# Shaping a nanobody against an SH3 domain-containing protein

The target is an SH3 domain-containing protein from Chloroflexota.

Target sequence: MHYRVVADHVRSHDNTICFERGESIRVEQPDARYPGWWWCTDRRGRSGRVHESYFEEEDYRFVAREDYDARELTVCAGEVVEALDVRGDWALCRNSARETGWVPLAKLAPVASC

Starting nanobody, numbered sequentially along the chain: QVQLQESGGGLVQPGGSLRLSCTASESSSNLSAMGWYRQISGKERELVARIFTGDGGTDYSDSVKGRFTITRDNTKNTVYLQMNSLKRGDTAVYYCNAELWTLAGNTDIWGQGTQVTVSS

This is the structural model for those sequences.
Amino acid sequence: MHYRVVADHVRSHDNTICFERGESIRVEQPDARYPGWWWCTDRRGRSGRVHESYFEEEDYRFVAREDYDARELTVCAGEVVEALDVRGDWALCRNSARETGWVPLAKLAPVASC
Amino acid sequence: QVQLQESGGGLVQPGGSLRLSCTASESSSNLSAMGWYRQISGKERELVARIFTGDGGTDYSDSVKGRFTITRDNTKNTVYLQMNSLKRGDTAVYYCNAELWTLAGNTDIWGQGTQVTVSS
Repeated sequence: MHYRVVADHVRSHDNTICFERGESIRVEQPDARYPGWWWCTDRRGRSGRVHESYFEEEDYRFVAREDYDARELTVCAGEVVEALDVRGDWALCRNSARETGWVPLAKLAPVASC
Repeated sequence: QVQLQESGGGLVQPGGSLRLSCTASESSSNLSAMGWYRQISGKERELVARIFTGDGGTDYSDSVKGRFTITRDNTKNTVYLQMNSLKRGDTAVYYCNAELWTLAGNTDIWGQGTQVTVSS
């Protein structure tokens, strides 16, 4: 699915939570304002927000269902990006330079396909 | 990128009123709050008032409760701080703040600051 960026987004942080499928993660608290998002910490001590669809409870611990990287993508209004996935009002996007990262879905508009 | 445009401020007598305004360049799902912090000379920046864009909830420091009111005009992405019954202790640089909700945690965007001076 392709989207046009309708408002700039700037990656806010580097060094954010990142894990691979099967890794244990520490799931701390749910976000007070954005349902489905949890504050989590990976095995290297990096923290960030993870959508609950990325993990499951198994044997009294939380385990990653999928690879995840909380890295955001810096994009400018007018750019066209490819959405690879959508979770909790964020889209995992790829730009024309094949860089990937998350962009708020509210900053994207669908581009009609021919 | 959210950018903030501030206006208002100035010199006023004790007991007077001022209104500050701050406009965000965009309103989006990740703009979670807007408000003001102030820096009194020789002190650290402190919260004055904050309004949440989702539910419209507000948060005030104890020193301004009952005197200051924050409101938001959603149609203009603008927040207003009505400052009544101003005291000499309210003299400070007032900074507009926008809080962005991000996957890495919240990020603050700051305005350039507006001087408010309460003096006779």

All structures and binding effects here come from computation, not measurement.

## Step 1: Leu103

Does tryptophan in place of Leu103, in the binder's CDR3, leave binding intact?

Result: No, it greatly impairs predicted binding. Leucine nestles against the target's Trp37, Trp90 and Trp102, while its backbone hydrogen-bonds to target Glu72 and the backbone of target Arg49. The variant cannot be placed reliably. These aromatic rings suit a hydrophobic partner, but tryptophan probably has an unsuitable size and shape.

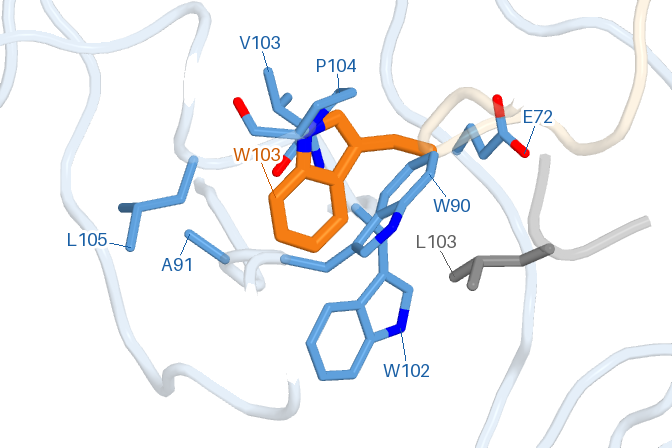
Tryptophan (orange) in place of Leu103 (gray), overlaid on the earlier pose, with target residues in blue, including Glu72, Trp90 and Trp102. Here and below, any dashes link polar atoms that lie close in one sampled model; a bond that most other predictions lack is treated as absent in the text.

## Step 2: Trp101

Does a binder with glutamine in place of Trp101, in CDR3, outperform the starting design?

Result: No, it is predicted to underperform badly. Tryptophan hydrogen-bonds to target Asp31 and rests against it and the target's Tyr34, Trp37, Arg49 and Trp90. No dependable binding mode emerges with glutamine, which can donate hydrogen bonds but presumably cannot replace the broad, flat ring.

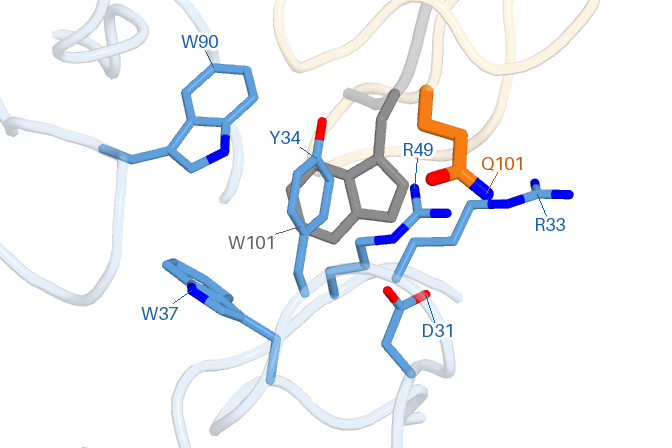
Glutamine in place of Trp101, with target Asp31, Tyr34, Trp37, Arg49 and Trp90.

## Step 3: Asn106

What is the verdict on tryptophan in place of Asn106, in CDR3?

Result: Unfavorable, with much weaker predicted binding. Asparagine's small amide hydrogen-bonds to target Arg49, whereas the variant's position on the target is uncertain. Tryptophan adds bulk and lacks a side-chain oxygen to accept that bond, and either could matter.

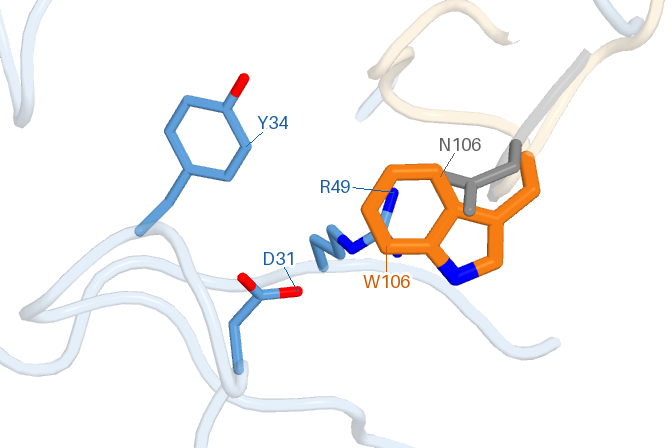
Tryptophan in place of Asn106, overlaid on the earlier pose, with target Asp31, Tyr34 and Arg49.

## Step 4: Ser29 and Leu103

Do valine in place of Ser29, in CDR1, and alanine in place of Leu103, in CDR3, enhance binding?

Result: No, they sharply reduce modelled binding. Ser29 has a backbone hydrogen bond to target Tyr34, and Leu103 reaches the target's tryptophans. Alanine is probably too short to do likewise, but the variant yields no trustworthy complex, and neither substitution can be blamed alone.

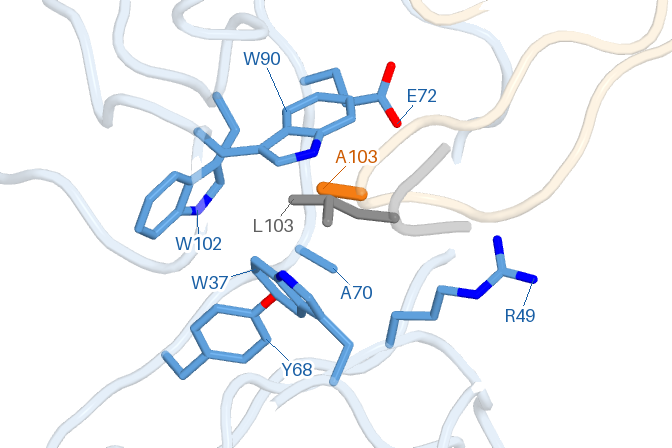
Alanine in place of Leu103, overlaid on the earlier pose, with target Trp37, Trp90 and Trp102.

## Step 5: Glu26 and Phe52

Are glutamine in place of Glu26, in CDR1, and valine in place of Phe52, in CDR2, a help, a hindrance or neither?

Result: Neither, really, as predicted binding is about the same. Neutral glutamine gives up a salt bridge to target Lys107 and leans on target Ala7. Valine meets target Arg33 as phenylalanine does, and the backbone of binder Ser32 gains a hydrogen bond to that arginine. Gains may offset losses, and the starting design stays.

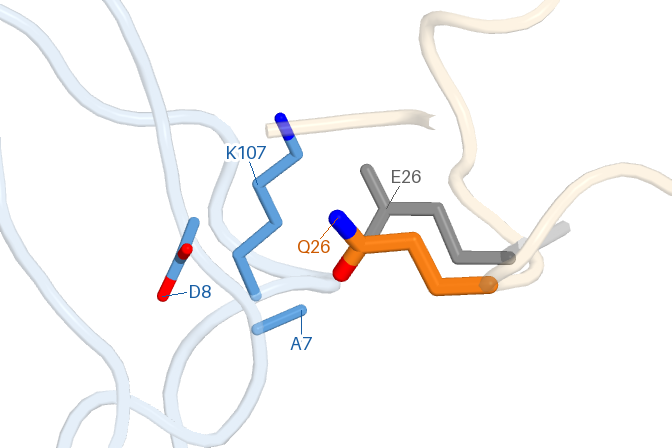
Glutamine in place of Glu26, with target Ala7, Asp8 and Lys107.

## Step 6: Ser28

Does asparagine in place of Ser28, in CDR1, leave binding intact?

Result: Yes, and it improves predicted binding. Both polar residues only graze target Lys107, so the contacts do not explain the gain. This variant becomes the best design so far.

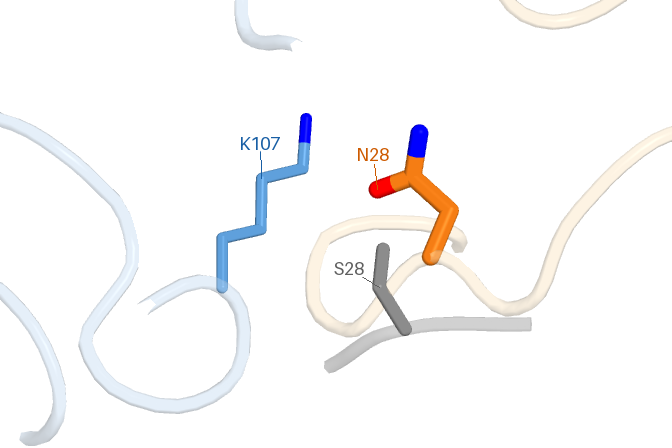
Asparagine in place of Ser28, with target Lys107.

## Step 7: Ala104

Does a binder with glycine in place of Ala104, in CDR3, outperform the best design so far?

Result: Yes, it is predicted to bind better. Alanine presses against target His13, while glycine only brushes the target's His13, Thr16, Trp39 and Glu72. Binder Thr102 gains a hydrogen bond to that histidine, suggesting that removing the methyl group lets the loop settle more favorably. Gly104 is carried forward alongside Asn28.

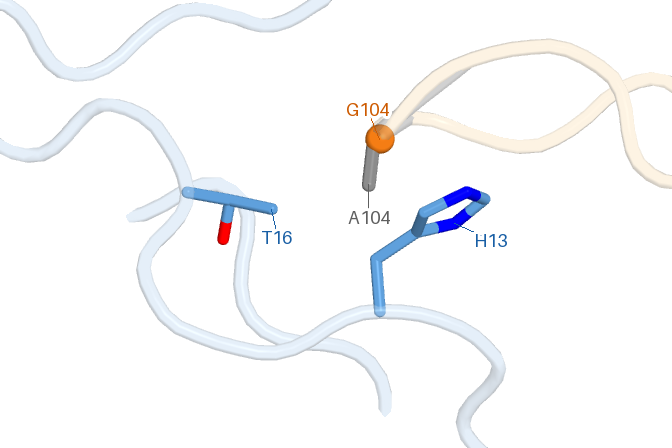
Glycine in place of Ala104, with target His13 and Thr16.

## Step 8: Gly105

What is the verdict on tryptophan in place of Gly105, in CDR3?

Result: Unfavorable, with far weaker computed binding. Glycine lightly touches the target's His13, Trp39 and Arg49, and the variant finds no convincing placement. There may be no room for a side chain here, or the loop may need backbone angles that favor glycine.

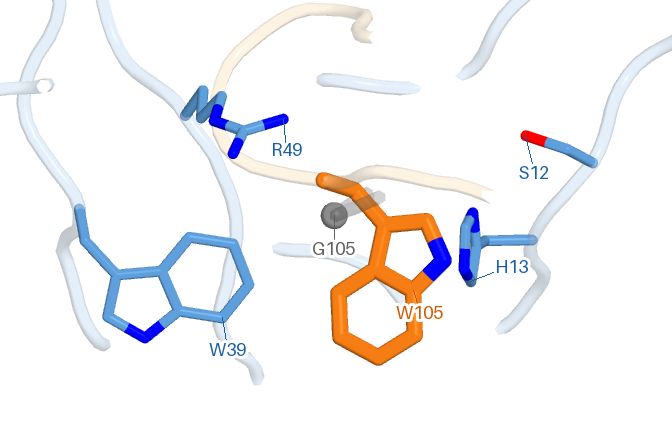
Tryptophan in place of Gly105, overlaid on the earlier pose, with target His13, Trp39 and Arg49.

## Step 9: Ser29

Does leucine in place of Ser29, in CDR1, enhance binding?

Result: No, it greatly reduces predicted binding. In the best design so far, serine merely skims the target's Pro104, Ala106 and Lys107, and the leucine variant cannot be positioned with confidence. Such light contacts explain little, though a small polar residue may support the loop's shape.

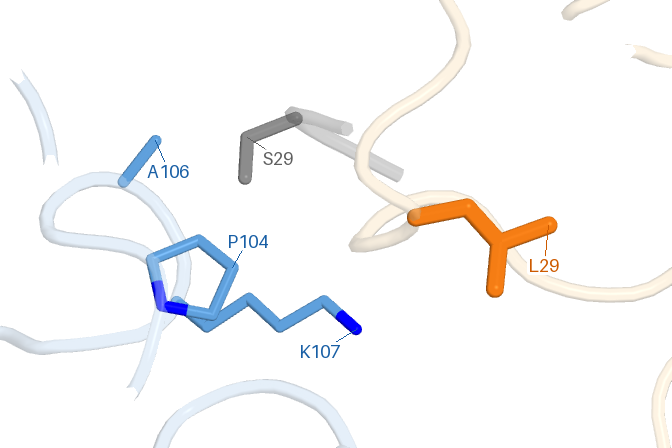
Leucine in place of Ser29, overlaid on the earlier pose, with target Pro104, Ala106 and Lys107.

## Step 10: Leu103

Is isoleucine in place of Leu103, in CDR3, a help, a hindrance or neither?

Result: A hindrance to predicted binding. Isoleucine keeps the contacts with the target's tryptophans and Arg49 and adds target Ala70, but loses the backbone hydrogen bond to target Glu72. Binder Thr102 now touches target Trp90, and the backbone of binder Asn106 bonds to target His13, without making up the difference. Branching nearer the backbone probably disturbs the fit, and leucine stays.

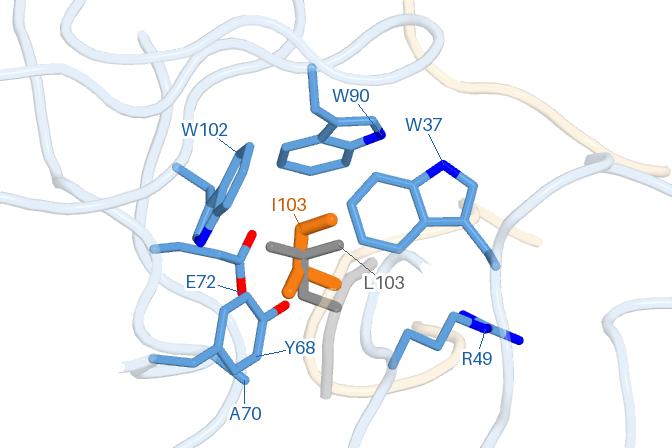
Isoleucine in place of Leu103, with target Trp37, Ala70, Glu72, Trp90 and Trp102.

## Step 11: Gly105

Does glutamine in place of Gly105, in CDR3, leave binding intact?

Result: No, it severely impairs modelled binding. Glycine sits lightly beside the target's His13, Trp39 and Arg49, while glutamine leaves the bound arrangement unresolved. A flexible polar side chain thus fares like tryptophan, suggesting the problem goes beyond aromatic bulk.

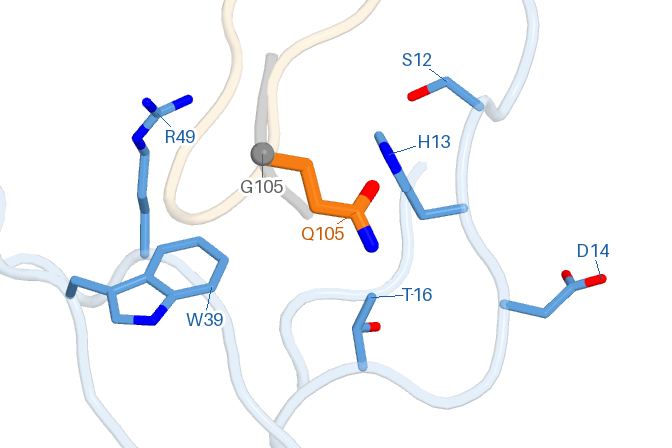
Glutamine in place of Gly105, overlaid on the earlier pose, with target His13, Thr16, Trp39 and Arg49.

## Step 12: Leu31 and Gly54

Does a binder with isoleucine in place of both Leu31, in CDR1, and Gly54, in CDR2, outperform the best design so far?

Result: Yes, it is predicted to outperform it. Neither original residue contacts the target consistently. Now Ile54 lies against the target's Arg33 and Tyr34, and Ile31 just reaches that tyrosine. Binder Asn28 settles against target Val6 and binder Asp55 against target Arg33, although binder Glu26 comes close to the similarly negative target Asp8.

Covering the arginine's hydrocarbon stem and the tyrosine ring plausibly helps, but neither isoleucine is tested alone. Both are carried forward.

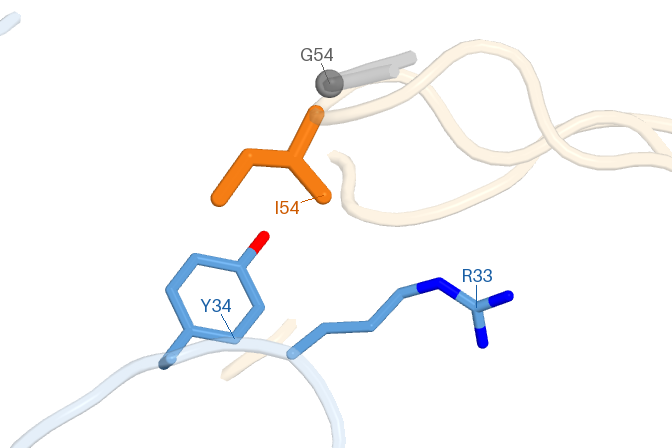
Isoleucine in place of Gly54, with target Arg33 and Tyr34.

## Step 13: Gly105

What is the verdict on alanine in place of Gly105, in CDR3?

Result: Unfavorable, with much weaker binding expected. The binder shifts, and alanine keeps none of glycine's light contacts. Binder Asn28 and Asn30 lose their packing against target Val6 and Pro104, respectively, and binder Glu26 leaves target Asp8. Even a methyl group appears to be too much for this loop position.

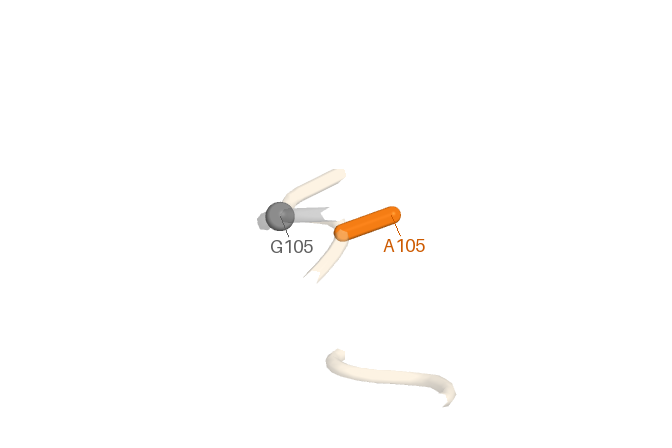
Alanine in place of Gly105, with the old binder overlaid on the new pose and no target residue near enough to draw.

## Step 14: Ser32

Does leucine in place of Ser32, in CDR1, enhance binding?

Result: No, predicted binding is essentially unaltered. Serine rests on target Tyr34, and leucine on target Arg33 instead. Binder Glu26 trades its closeness to target Asp8 for contact with target Ala7, while binder Asn28 loses target Val6. The exchanges may cancel out, and serine stays.

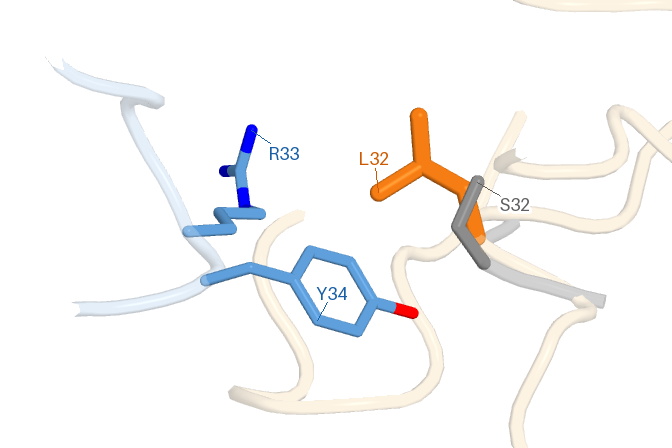
Leucine in place of Ser32, with target Arg33 and Tyr34.

## Step 15: Asn30 and Asp55

Are arginine in place of Asn30, in CDR1, and serine in place of Asp55, in CDR2, a help, a hindrance or neither?

Result: A major hindrance to computed binding. Asn30 touches target Pro104 and hydrogen-bonds to target Lys107, while Asp55 lies against target Arg33 in a salt bridge. The variant has no reliable bound structure. Adding positive charge near the lysine and removing the arginine's negative partner could each hurt, but their effects are not separated.

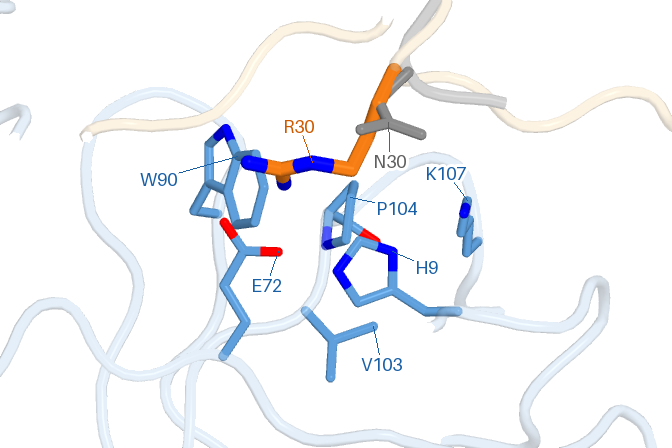
Arginine in place of Asn30, overlaid on the earlier pose, with target Trp90, Pro104 and Lys107.

## Step 16: Ser32 and Thr102

Do threonine in place of Ser32, in CDR1, and isoleucine in place of Thr102, in CDR3, leave binding intact?

Result: No, they greatly impair predicted binding. Ser32 contacts target Tyr34, while Thr102 hydrogen-bonds to the target's Ser12 and His13 and, through its backbone, to target Arg49. How the variant would sit is unclear. Losing the Thr102 hydroxyl is a plausible cause, although the paired substitution prevents a firm assignment.

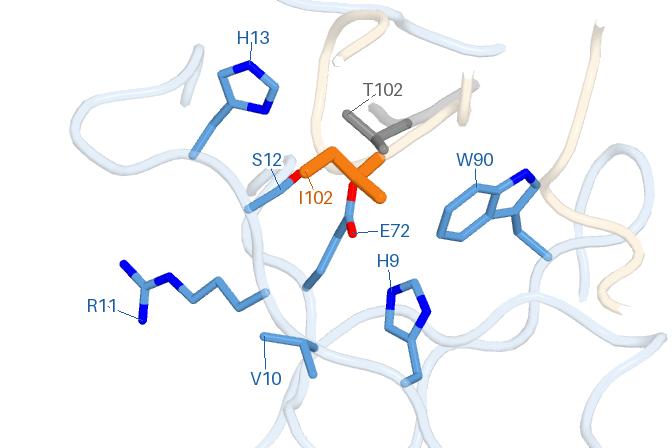
Isoleucine in place of Thr102, overlaid on the earlier pose, with target Ser12, His13, Glu72 and Trp90.

## Step 17: Phe52 and Gly105

Does a binder with leucine in place of Phe52, in CDR2, and aspartate in place of Gly105, in CDR3, outperform the best design so far?

Result: No, it is predicted to fall far short. The binder shifts, leucine lacks phenylalanine's contact with target Arg33, and aspartate meets target Ser47 instead of glycine's neighbors. Binder Asn28 and Ser32 lose target Val6 and Tyr34, respectively, and binder Glu26 leaves target Asp8. This fits the other Gly105 substitutions, though leucine may contribute.

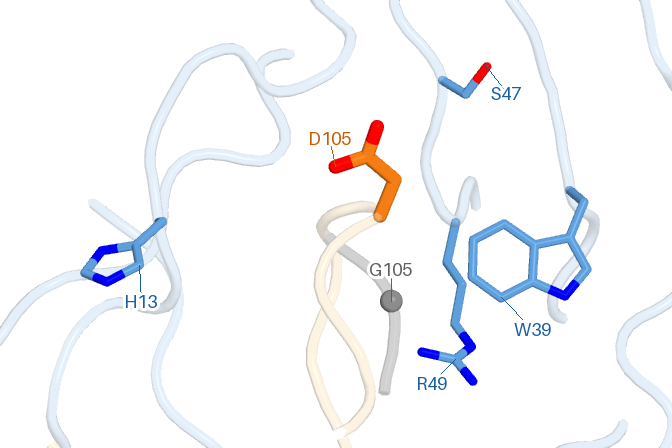
Aspartate in place of Gly105, with target His13, Trp39, Ser47 and Arg49.

## What this target wants from a binder

The best design overall comes from step 12 and is predicted to bind far better than the start, with a confidently modelled interface. It carries asparagine in place of Ser28, isoleucine in place of both Leu31 and Gly54, and glycine in place of Ala104.

Final sequence: QVQLQESGGGLVQPGGSLRLSCTASESNSNISAMGWYRQISGKERELVARIFTIDGGTDYSDSVKGRFTITRDNTKNTVYLQMNSLKRGDTAVYYCNAELWTLGGNTDIWGQGTQVTVSS

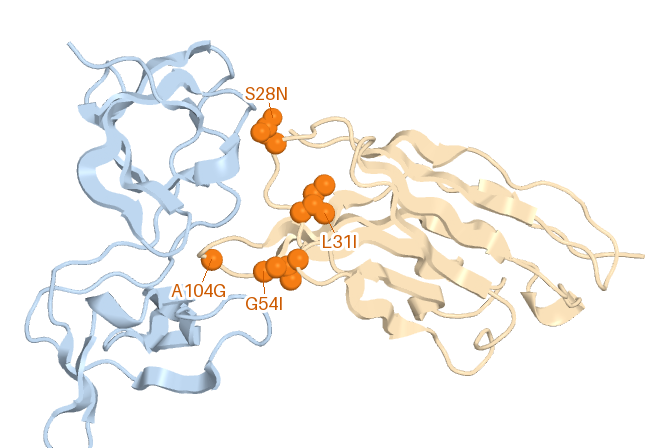
The final complex, with the target pale blue, the binder pale orange and side chains that differ from the start as orange spheres.

In CDR3, the predictions favor a broad aromatic ring at 101 and leucine at 103, both against the target's tryptophan-rich surface. Around them, they favor a hydroxyl at 102 for target Ser12 and His13, a small amide at 106 for target Arg49, and glycine at both 104 and 105.

In CDR2, the favored design offers hydrophobic side chains at 52 and 54 and a negative charge at 55 to the target's Arg33 and Tyr34 patch. In CDR1, it keeps serine at 29 and has asparagines at 28 and 30, which hydrogen-bond to the target's Ala106 backbone and Lys107, respectively. Binder positions 26 and 32 appear more tolerant.

The predictions argue against any side chain at binder position 105, reshaping Leu103, removing the Trp101 ring, or adding hydrophobic bulk at 29 or 106. Paired substitutions also counsel caution about giving up the polar contacts of binder Asn30, Asp55 and Thr102. As Ser29 and Gly105 show, a binder residue with little target contact is not necessarily free to change.